# A Nanobody on the Loops of a Deaminase

Picture an arginine on a surface loop, its long side chain ending in a flat, positively charged guanidinium group. It was the only arginine in the site we will look at, a patch of loops on 2-iminobutanoate/2-iminopropanoate deaminase, and the binder facing it was a nanobody. All structures and binding effects here came from model predictions, so experiments might show something different.

The target sequence: MTPIATSEAPAAIGTYSQAVRAGDTVYLSGQIPLDPKTMQLVEGFENQVKQVFENLKAVCKAAGGDFGKVVRVTVYLTDLANFAKVNEVMATYFSQPYPARAAIGVASLPRGAAVEIDAIMHLE

The starting nanobody: EVQLVESGGGLVQPGRSLTLSCAASGFPVSTYIMGWYRQAPGKQRELVAAIFGTIIHYADSVKGRFTISRDNAKNSIYLQMNSLRPEDTALYYCAASLEDGTEQYWGQGTQVTVSS

Predicted complex (target, then binder):
Amino acid sequence: MTPIATSEAPAAIGTYSQAVRAGDTVYLSGQIPLDPKTMQLVEGFENQVKQVFENLKAVCKAAGGDFGKVVRVTVYLTDLANFAKVNEVMATYFSQPYPARAAIGVASLPRGAAVEIDAIMHLE
Amino acid sequence: EVQLVESGGGLVQPGRSLTLSCAASGFPVSTYIMGWYRQAPGKQRELVAAIFGTIIHYADSVKGRFTISRDNAKNSIYLQMNSLRPEDTALYYCAASLEDGTEQYWGQGTQVTVSS
């Protein structure tokens, strides 16, 4: 498998890669709303969702793809009441056909983030 | 009590070198993600370098010029800054966090000024 790295997304400091490619399939690590330069959470839930999608977009580009090739996303929220806002923001980043999706409520996310999203992209 | 104390800042001429130190207490530096951040006037704080276990990361702007290191016996990290440029002028902070991000600590900062 081939690790994917870009400075346009938050650095992967830990036992993980920003993404790995296995054949034509790219497995993207979950992104929390860190600004890639400051490595701090952005403020505000809507801004957090936008930052997560910007981070994922940068990693997709580094892997040779784009959101049109994303086949699966999983959305992790500390408060499912915010799911409607995620839909609104996601619609500005994705076009039909939409990826397969799950949304799940979790007790907490790293750094006190309100949202995390991971993805699977298929390059073919 | 967790403390991070930076030292070694100062005024230096472009092209010269400087070594920053960060002494940690209250936790072992070997078990945390340790990093150097900097904040120039009017700019947001940015990551310069980080070390965790054998993993080392540098910002693109400092690669090849700066080296982060860790001394577990002294419970300290260091930043060797070579070939300094005026744009490296900033307040430099030592930081520590757990891998999951649940604890994050900052030092008070040490000023580095690169000027003729």

Numbering ran sequentially along each chain, without an antibody scheme. At the start, the nanobody's I33 in CDR1 and A50 in CDR2 rested against target I13. Also in CDR2, F52 and I55 covered target G14, and H57 lay against target A11. From CDR3, E99 touched target G14 and hydrogen bonded to T15. The framework took part too: Q44 met target T38, L47 leaned on target M39 and shared a backbone hydrogen bond with K37, and D60 hydrogen bonded to target S7.

Each variant was made from the best design so far, which we will call the baseline, and was judged against it.

## The target's I13 and R111

The first variant, I33→V/H57→M, was predicted to diminish binding severely. It yielded no reliable bound structure, so there were no new contacts to inspect. Valine shortened the side chain that had met target I13, and methionine put a flexible chain in place of the ring beside target A11. Either could have spoiled the fit, and the starting design remained the baseline.

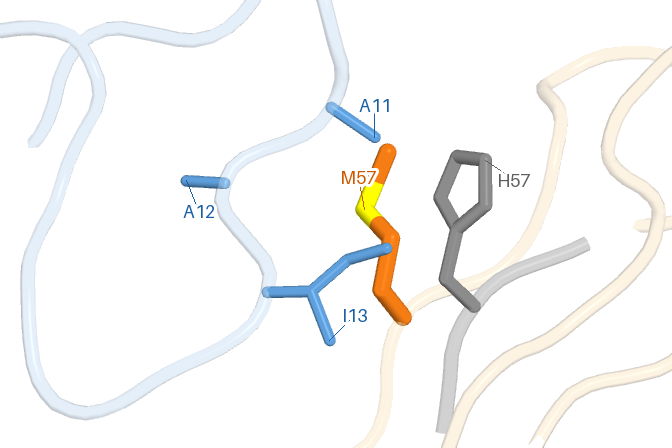
The nanobody's H57→M is shown with the old side chain in gray, the new one in orange, and target A11, A12 and I13 in blue. Throughout, dashed lines are the polar contacts of just the one model drawn; the description keeps to bonds found in a majority of the models.

S97→E, in CDR3, was predicted to boost binding. Serine had made no lasting contact, whereas the longer, negatively charged glutamate lay against target R111 and formed a salt bridge with it. That apparently outweighed the loss of the hydrogen bonds from nanobody E99 to target T15. This variant became the baseline.

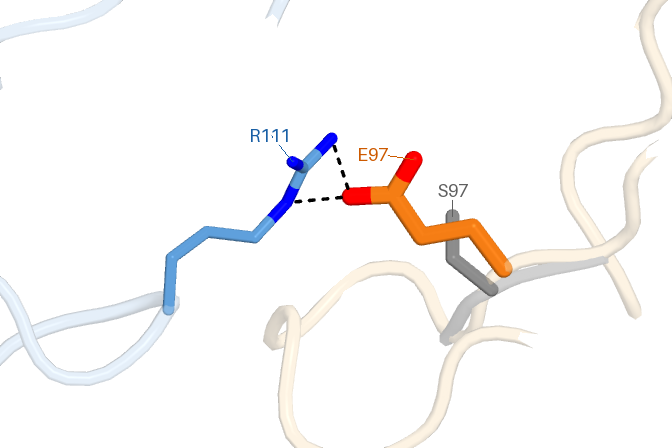
S97→E is shown beside target R111.

With I33→E/G101→N, binding was predicted to diminish. Glutamate still lay against target I13, while the asparagine in CDR3 turned a glancing contact with target R111 into packing and a backbone hydrogen bond. The cost of putting a charge against a hydrophobic isoleucine may have exceeded that gain, although the pair did not separate the two effects.

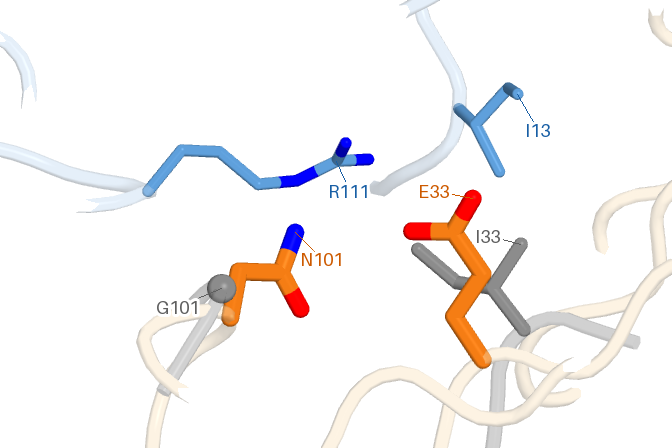
I33→E and G101→N appear with target I13 and R111.

I33→T/D100→S was also predicted to diminish binding. The smaller, more polar threonine only grazed target I13. In CDR3, serine gave up the light contacts that aspartate had made with target P110 and R111, and it removed a negative charge near that arginine. Either loss might have mattered, and neither replacement was kept.

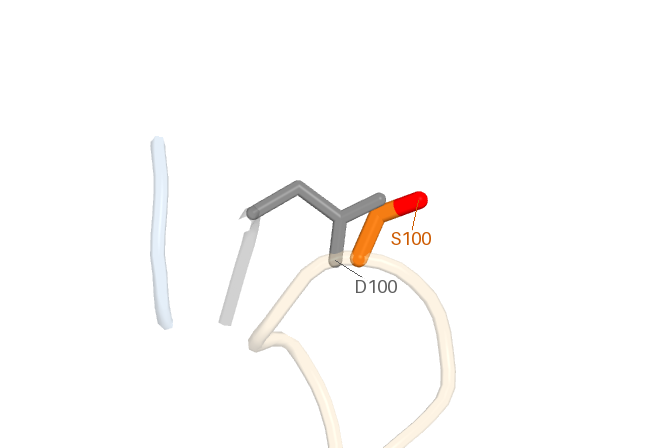
D100→S is shown, with no target residue close enough to draw.

## CDR3 around the arginine

For Q104→R, the prediction was diminished binding. The nanobody's glutamine had sat at the edge of target Q40 and R111, and the replacement brought a second positive charge close to R111. Repulsion between the two arginines was the likely explanation.

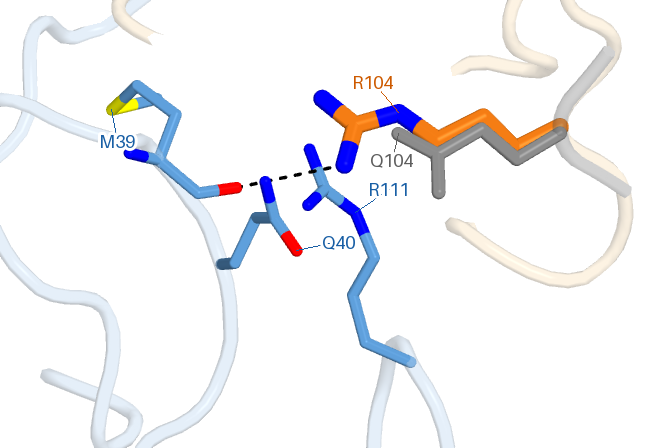
Q104→R appears with target M39, Q40 and R111.

E97→W was predicted to diminish binding as well. Tryptophan still lay against target R111 but could not form the salt bridge. Elsewhere, nanobody H57 gained contact with target I13, and E99 picked up contact with target G14 and a hydrogen bond to the T15 backbone, while D60 lost its bond to target S7. On this baseline, the gains apparently did not cover the losses, so glutamate stayed.

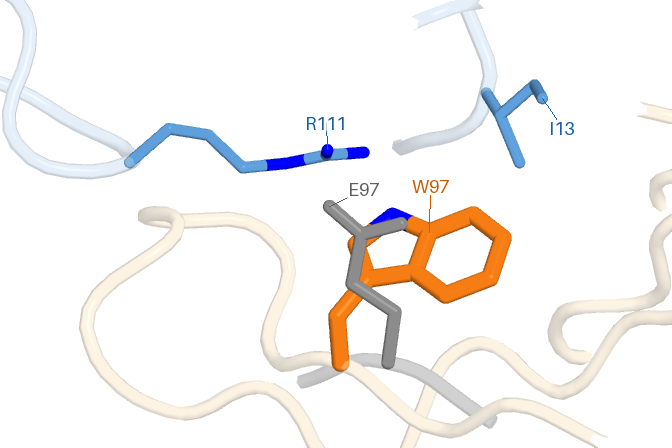
E97→W is shown with target I13 and R111.

G101→E left predicted binding essentially unchanged. Where glycine had only brushed target R111, glutamate made a backbone-to-backbone hydrogen bond with it, and nanobody Q104 settled against the same arginine. Notice that the new acid formed no salt bridge, which may be why its charge brought no clear benefit. The baseline kept its glycine.

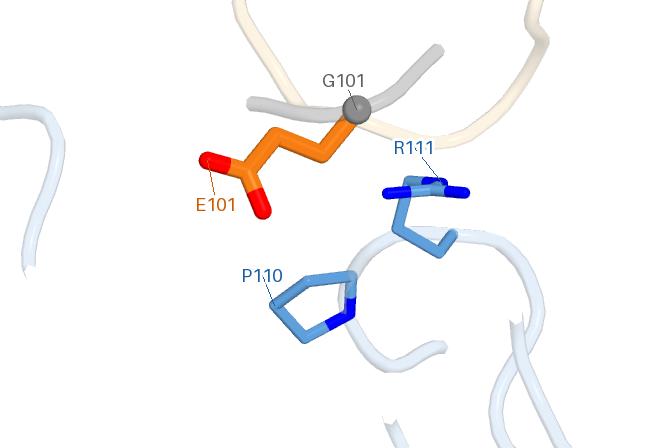
G101→E appears alongside target P110 and R111.

Nor did G101→A make an appreciable difference to predicted binding. Alanine formed the same backbone hydrogen bond with target R111, so the bond needed neither a long side chain nor a charged one. In both variants, an extra hydrogen bond was not enough to displace the baseline.

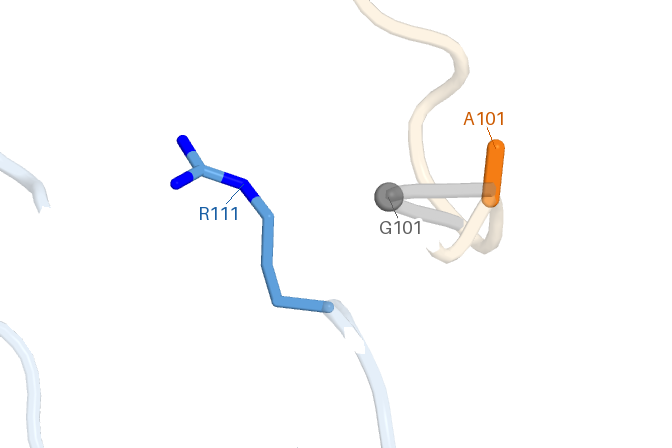
G101→A is shown near target R111.

## CDR2 at G14, CDR3 at R111

The CDR2 pair F52→S/I55→H was predicted to diminish binding. Both original residues had covered target G14, where the absence of a side chain lets a large group lie close to the backbone. Histidine kept that contact, reached target T15 and hydrogen bonded to the G14 backbone, but serine merely skimmed target I13. Losing the phenyl ring was a plausible cause, though it was not tested alone.

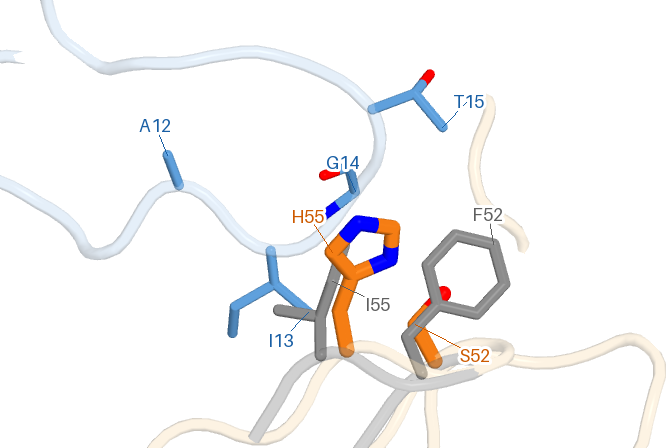
F52→S and I55→H appear with target A12, I13, G14 and T15.

Back in CDR3, E97→L diminished predicted binding. Leucine maintained the packing against target R111 and gave up the salt bridge. An aliphatic surface seemed a poor substitute for the charge pair, and the baseline still differed from the start only by S97→E.

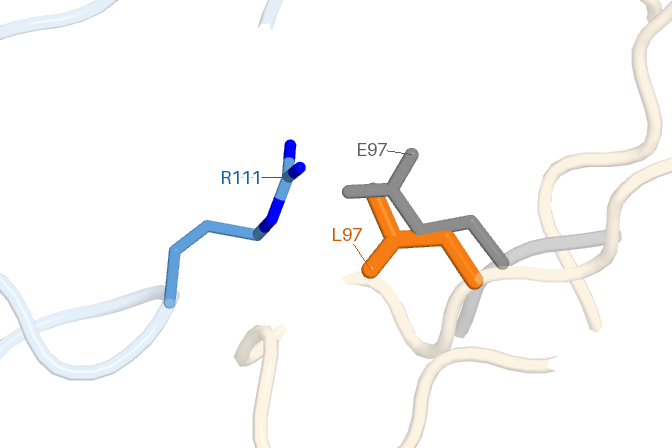
E97→L is shown beside target R111.

G101→K/T102→P was predicted to boost binding. The direct contacts explained little: lysine brushed target R111 much as glycine had, and proline lightly touched target R111 and G112, where threonine had made no stable contact. Nearby, however, nanobody E99 gained a backbone-to-backbone hydrogen bond with R111. Proline restricts the backbone, so the pair may have favored a better-fitting shape of CDR3. Both replacements entered the baseline, alongside E97.

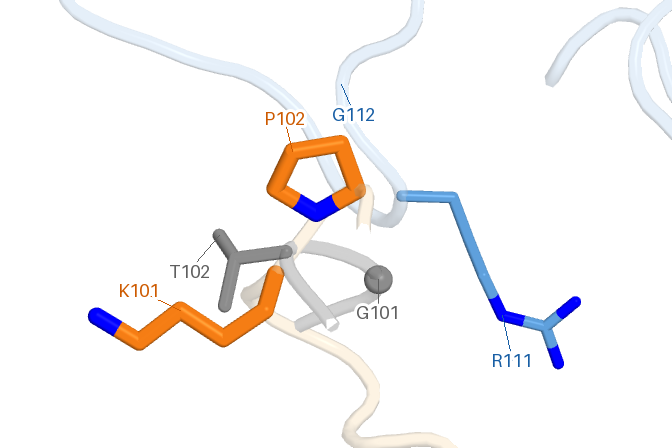
G101→K and T102→P are shown with target R111 and G112, with the old binder laid onto the new pose.

## The side chains between I13 and R111

On its own, I33→V was predicted to diminish binding. In this baseline, the CDR1 isoleucine lightly touched both target I13 and R111, and valine retained only the touch on I13. Nanobody Q104 gained packing and a hydrogen bond with R111, but that did not compensate. Isoleucine's extra carbon may have helped fill the space between the two target loops, and it stayed.

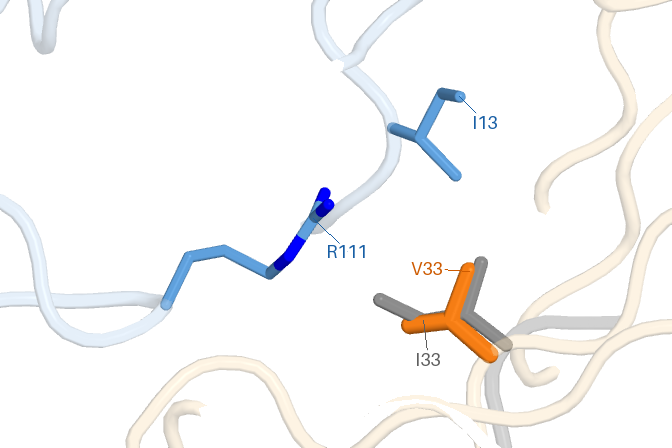
I33→V appears with target I13 and R111.

E97→W, now made alongside K101 and P102, was predicted to boost binding. As before, tryptophan lay against target R111 and the salt bridge disappeared, but this time nanobody Q104 gained a hydrogen bond to the arginine. An indole ring can pair favorably with a guanidinium group through a cation–π interaction, and perhaps the altered CDR3 allowed a better geometry for it. The same replacement had thus gone in opposite directions depending on its neighbors. W97 joined the baseline.

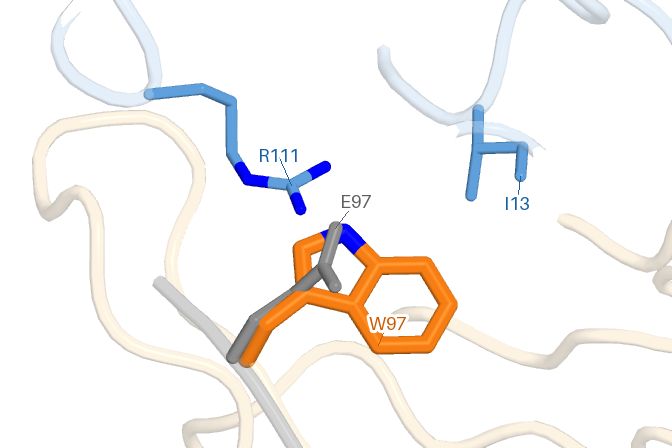
E97→W is drawn with target I13 and R111.

The reversion K101→G was predicted to diminish binding. Glycine made a backbone hydrogen bond with target R111, which lysine had only grazed, and nanobody Y37 gained contact with target Q40 and hydrogen bonds to R111 and the M39 backbone. Meanwhile, nanobody Q44 left target T38, L47 lost its backbone bond to target K37, and I55 came away from target T15. Such distant changes suggested that a more flexible CDR3 had let the whole nanobody shift. Lysine was retained.

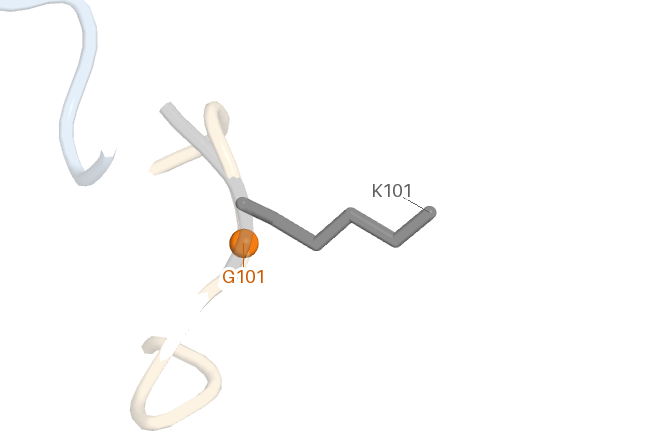
K101→G is shown with the old binder laid onto the new pose and no target residue near enough to draw.

## Position 50 and the CDR3 loop

A50→S/L98→I was predicted to diminish binding sharply. Alanine in CDR2 had sat snugly against target I13, whereas serine hardly reached it. In CDR3, isoleucine brushed target R111 just as leucine had, and nanobody H57 and W97 both gained contact with I13. A hydroxyl in a hydrophobic spot, or a β-branched residue straining CDR3, might have been responsible, but the contacts did not account for the size of the drop.

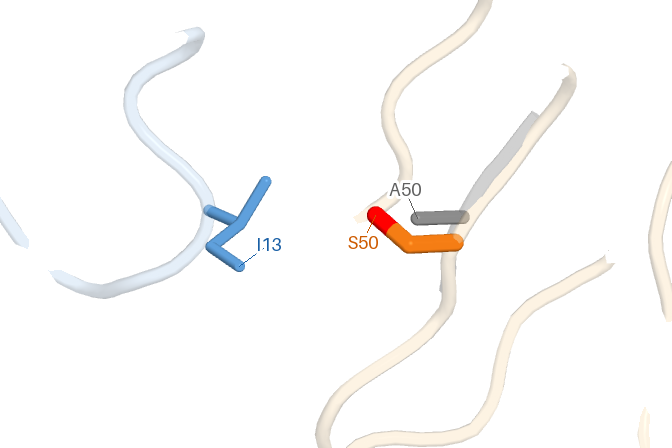
A50→S is shown next to target I13.

For A50→R/D100→E, predicted binding was again greatly diminished, and no dependable bound structure emerged. Aspartate had only skimmed target R111, and glutamate preserved its charge. Arginine, in contrast, put a long, charged side chain where a methyl group had met target I13. Crowding there seemed the likelier cause, although the pair could not establish it. The baseline stood.

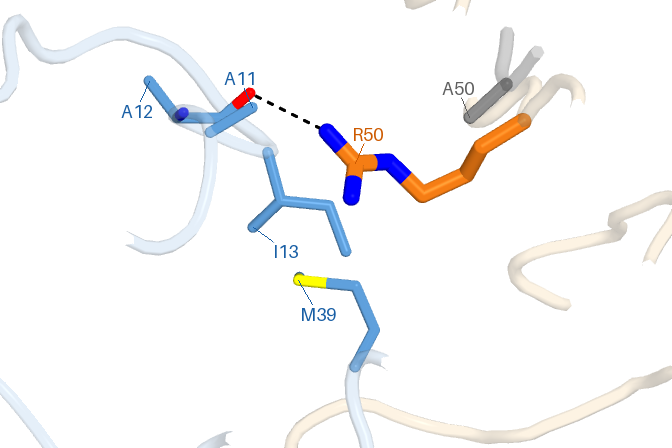
A50→R appears with target A11, A12, I13 and M39.

K101→Y was predicted to diminish binding. Tyrosine, like lysine, made only faint contact with target R111, so the contacts offered no explanation. Lysine stayed in place.

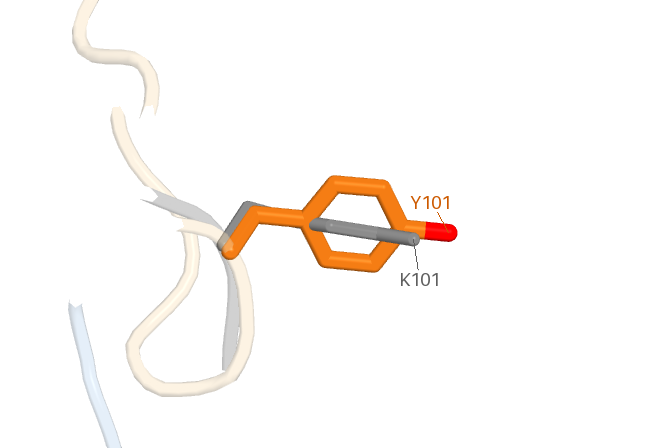
K101→Y is shown, with no target residue close enough to include.

## The whole interface

The best design carried S97→W/G101→K/T102→P. Together, these replacements were predicted to boost binding greatly over the start, and the interface was modelled with confidence.

Its sequence: EVQLVESGGGLVQPGRSLTLSCAASGFPVSTYIMGWYRQAPGKQRELVAAIFGTIIHYADSVKGRFTISRDNAKNSIYLQMNSLRPEDTALYYCAAWLEDKPEQYWGQGTQVTVSS

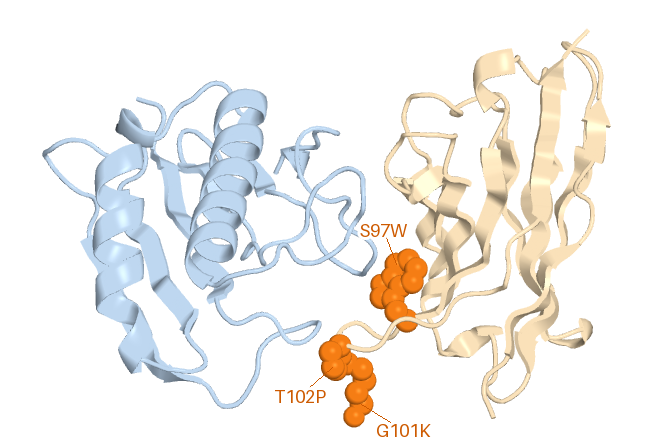
The whole final complex is shown with the target in pale blue, the nanobody in pale orange, and the side chains that differ from the start as orange spheres.

So what did this target want from a binder? Around its I13 and G14, the predictions favored hydrophobic side chains of matching size: isoleucine at nanobody position 33, a small alanine at 50, and F52 and I55 over the glycine, with H57 beside target A11. Smaller or polar residues at 33 and 52, and polar or bulky ones at 50, appeared only in poorer variants, though only position 33 was tested alone. Framework Q44, L47 and D60 held their starting contacts in the best design and were never varied.

At target R111, the predictions favored a CDR3 that met the arginine in several ways: W97 lay against it, E99 bonded to its backbone, and Q104 hydrogen bonded to both it and target Q40. Position 97 did best with glutamate in the original loop, and with tryptophan once K101 and P102 were present. In that setting, lysine also beat glycine and tyrosine at 101 despite making little contact. The predictions argued against a positive charge at 104, against leucine at 97 in the original loop, and against judging a replacement by its new hydrogen bonds alone.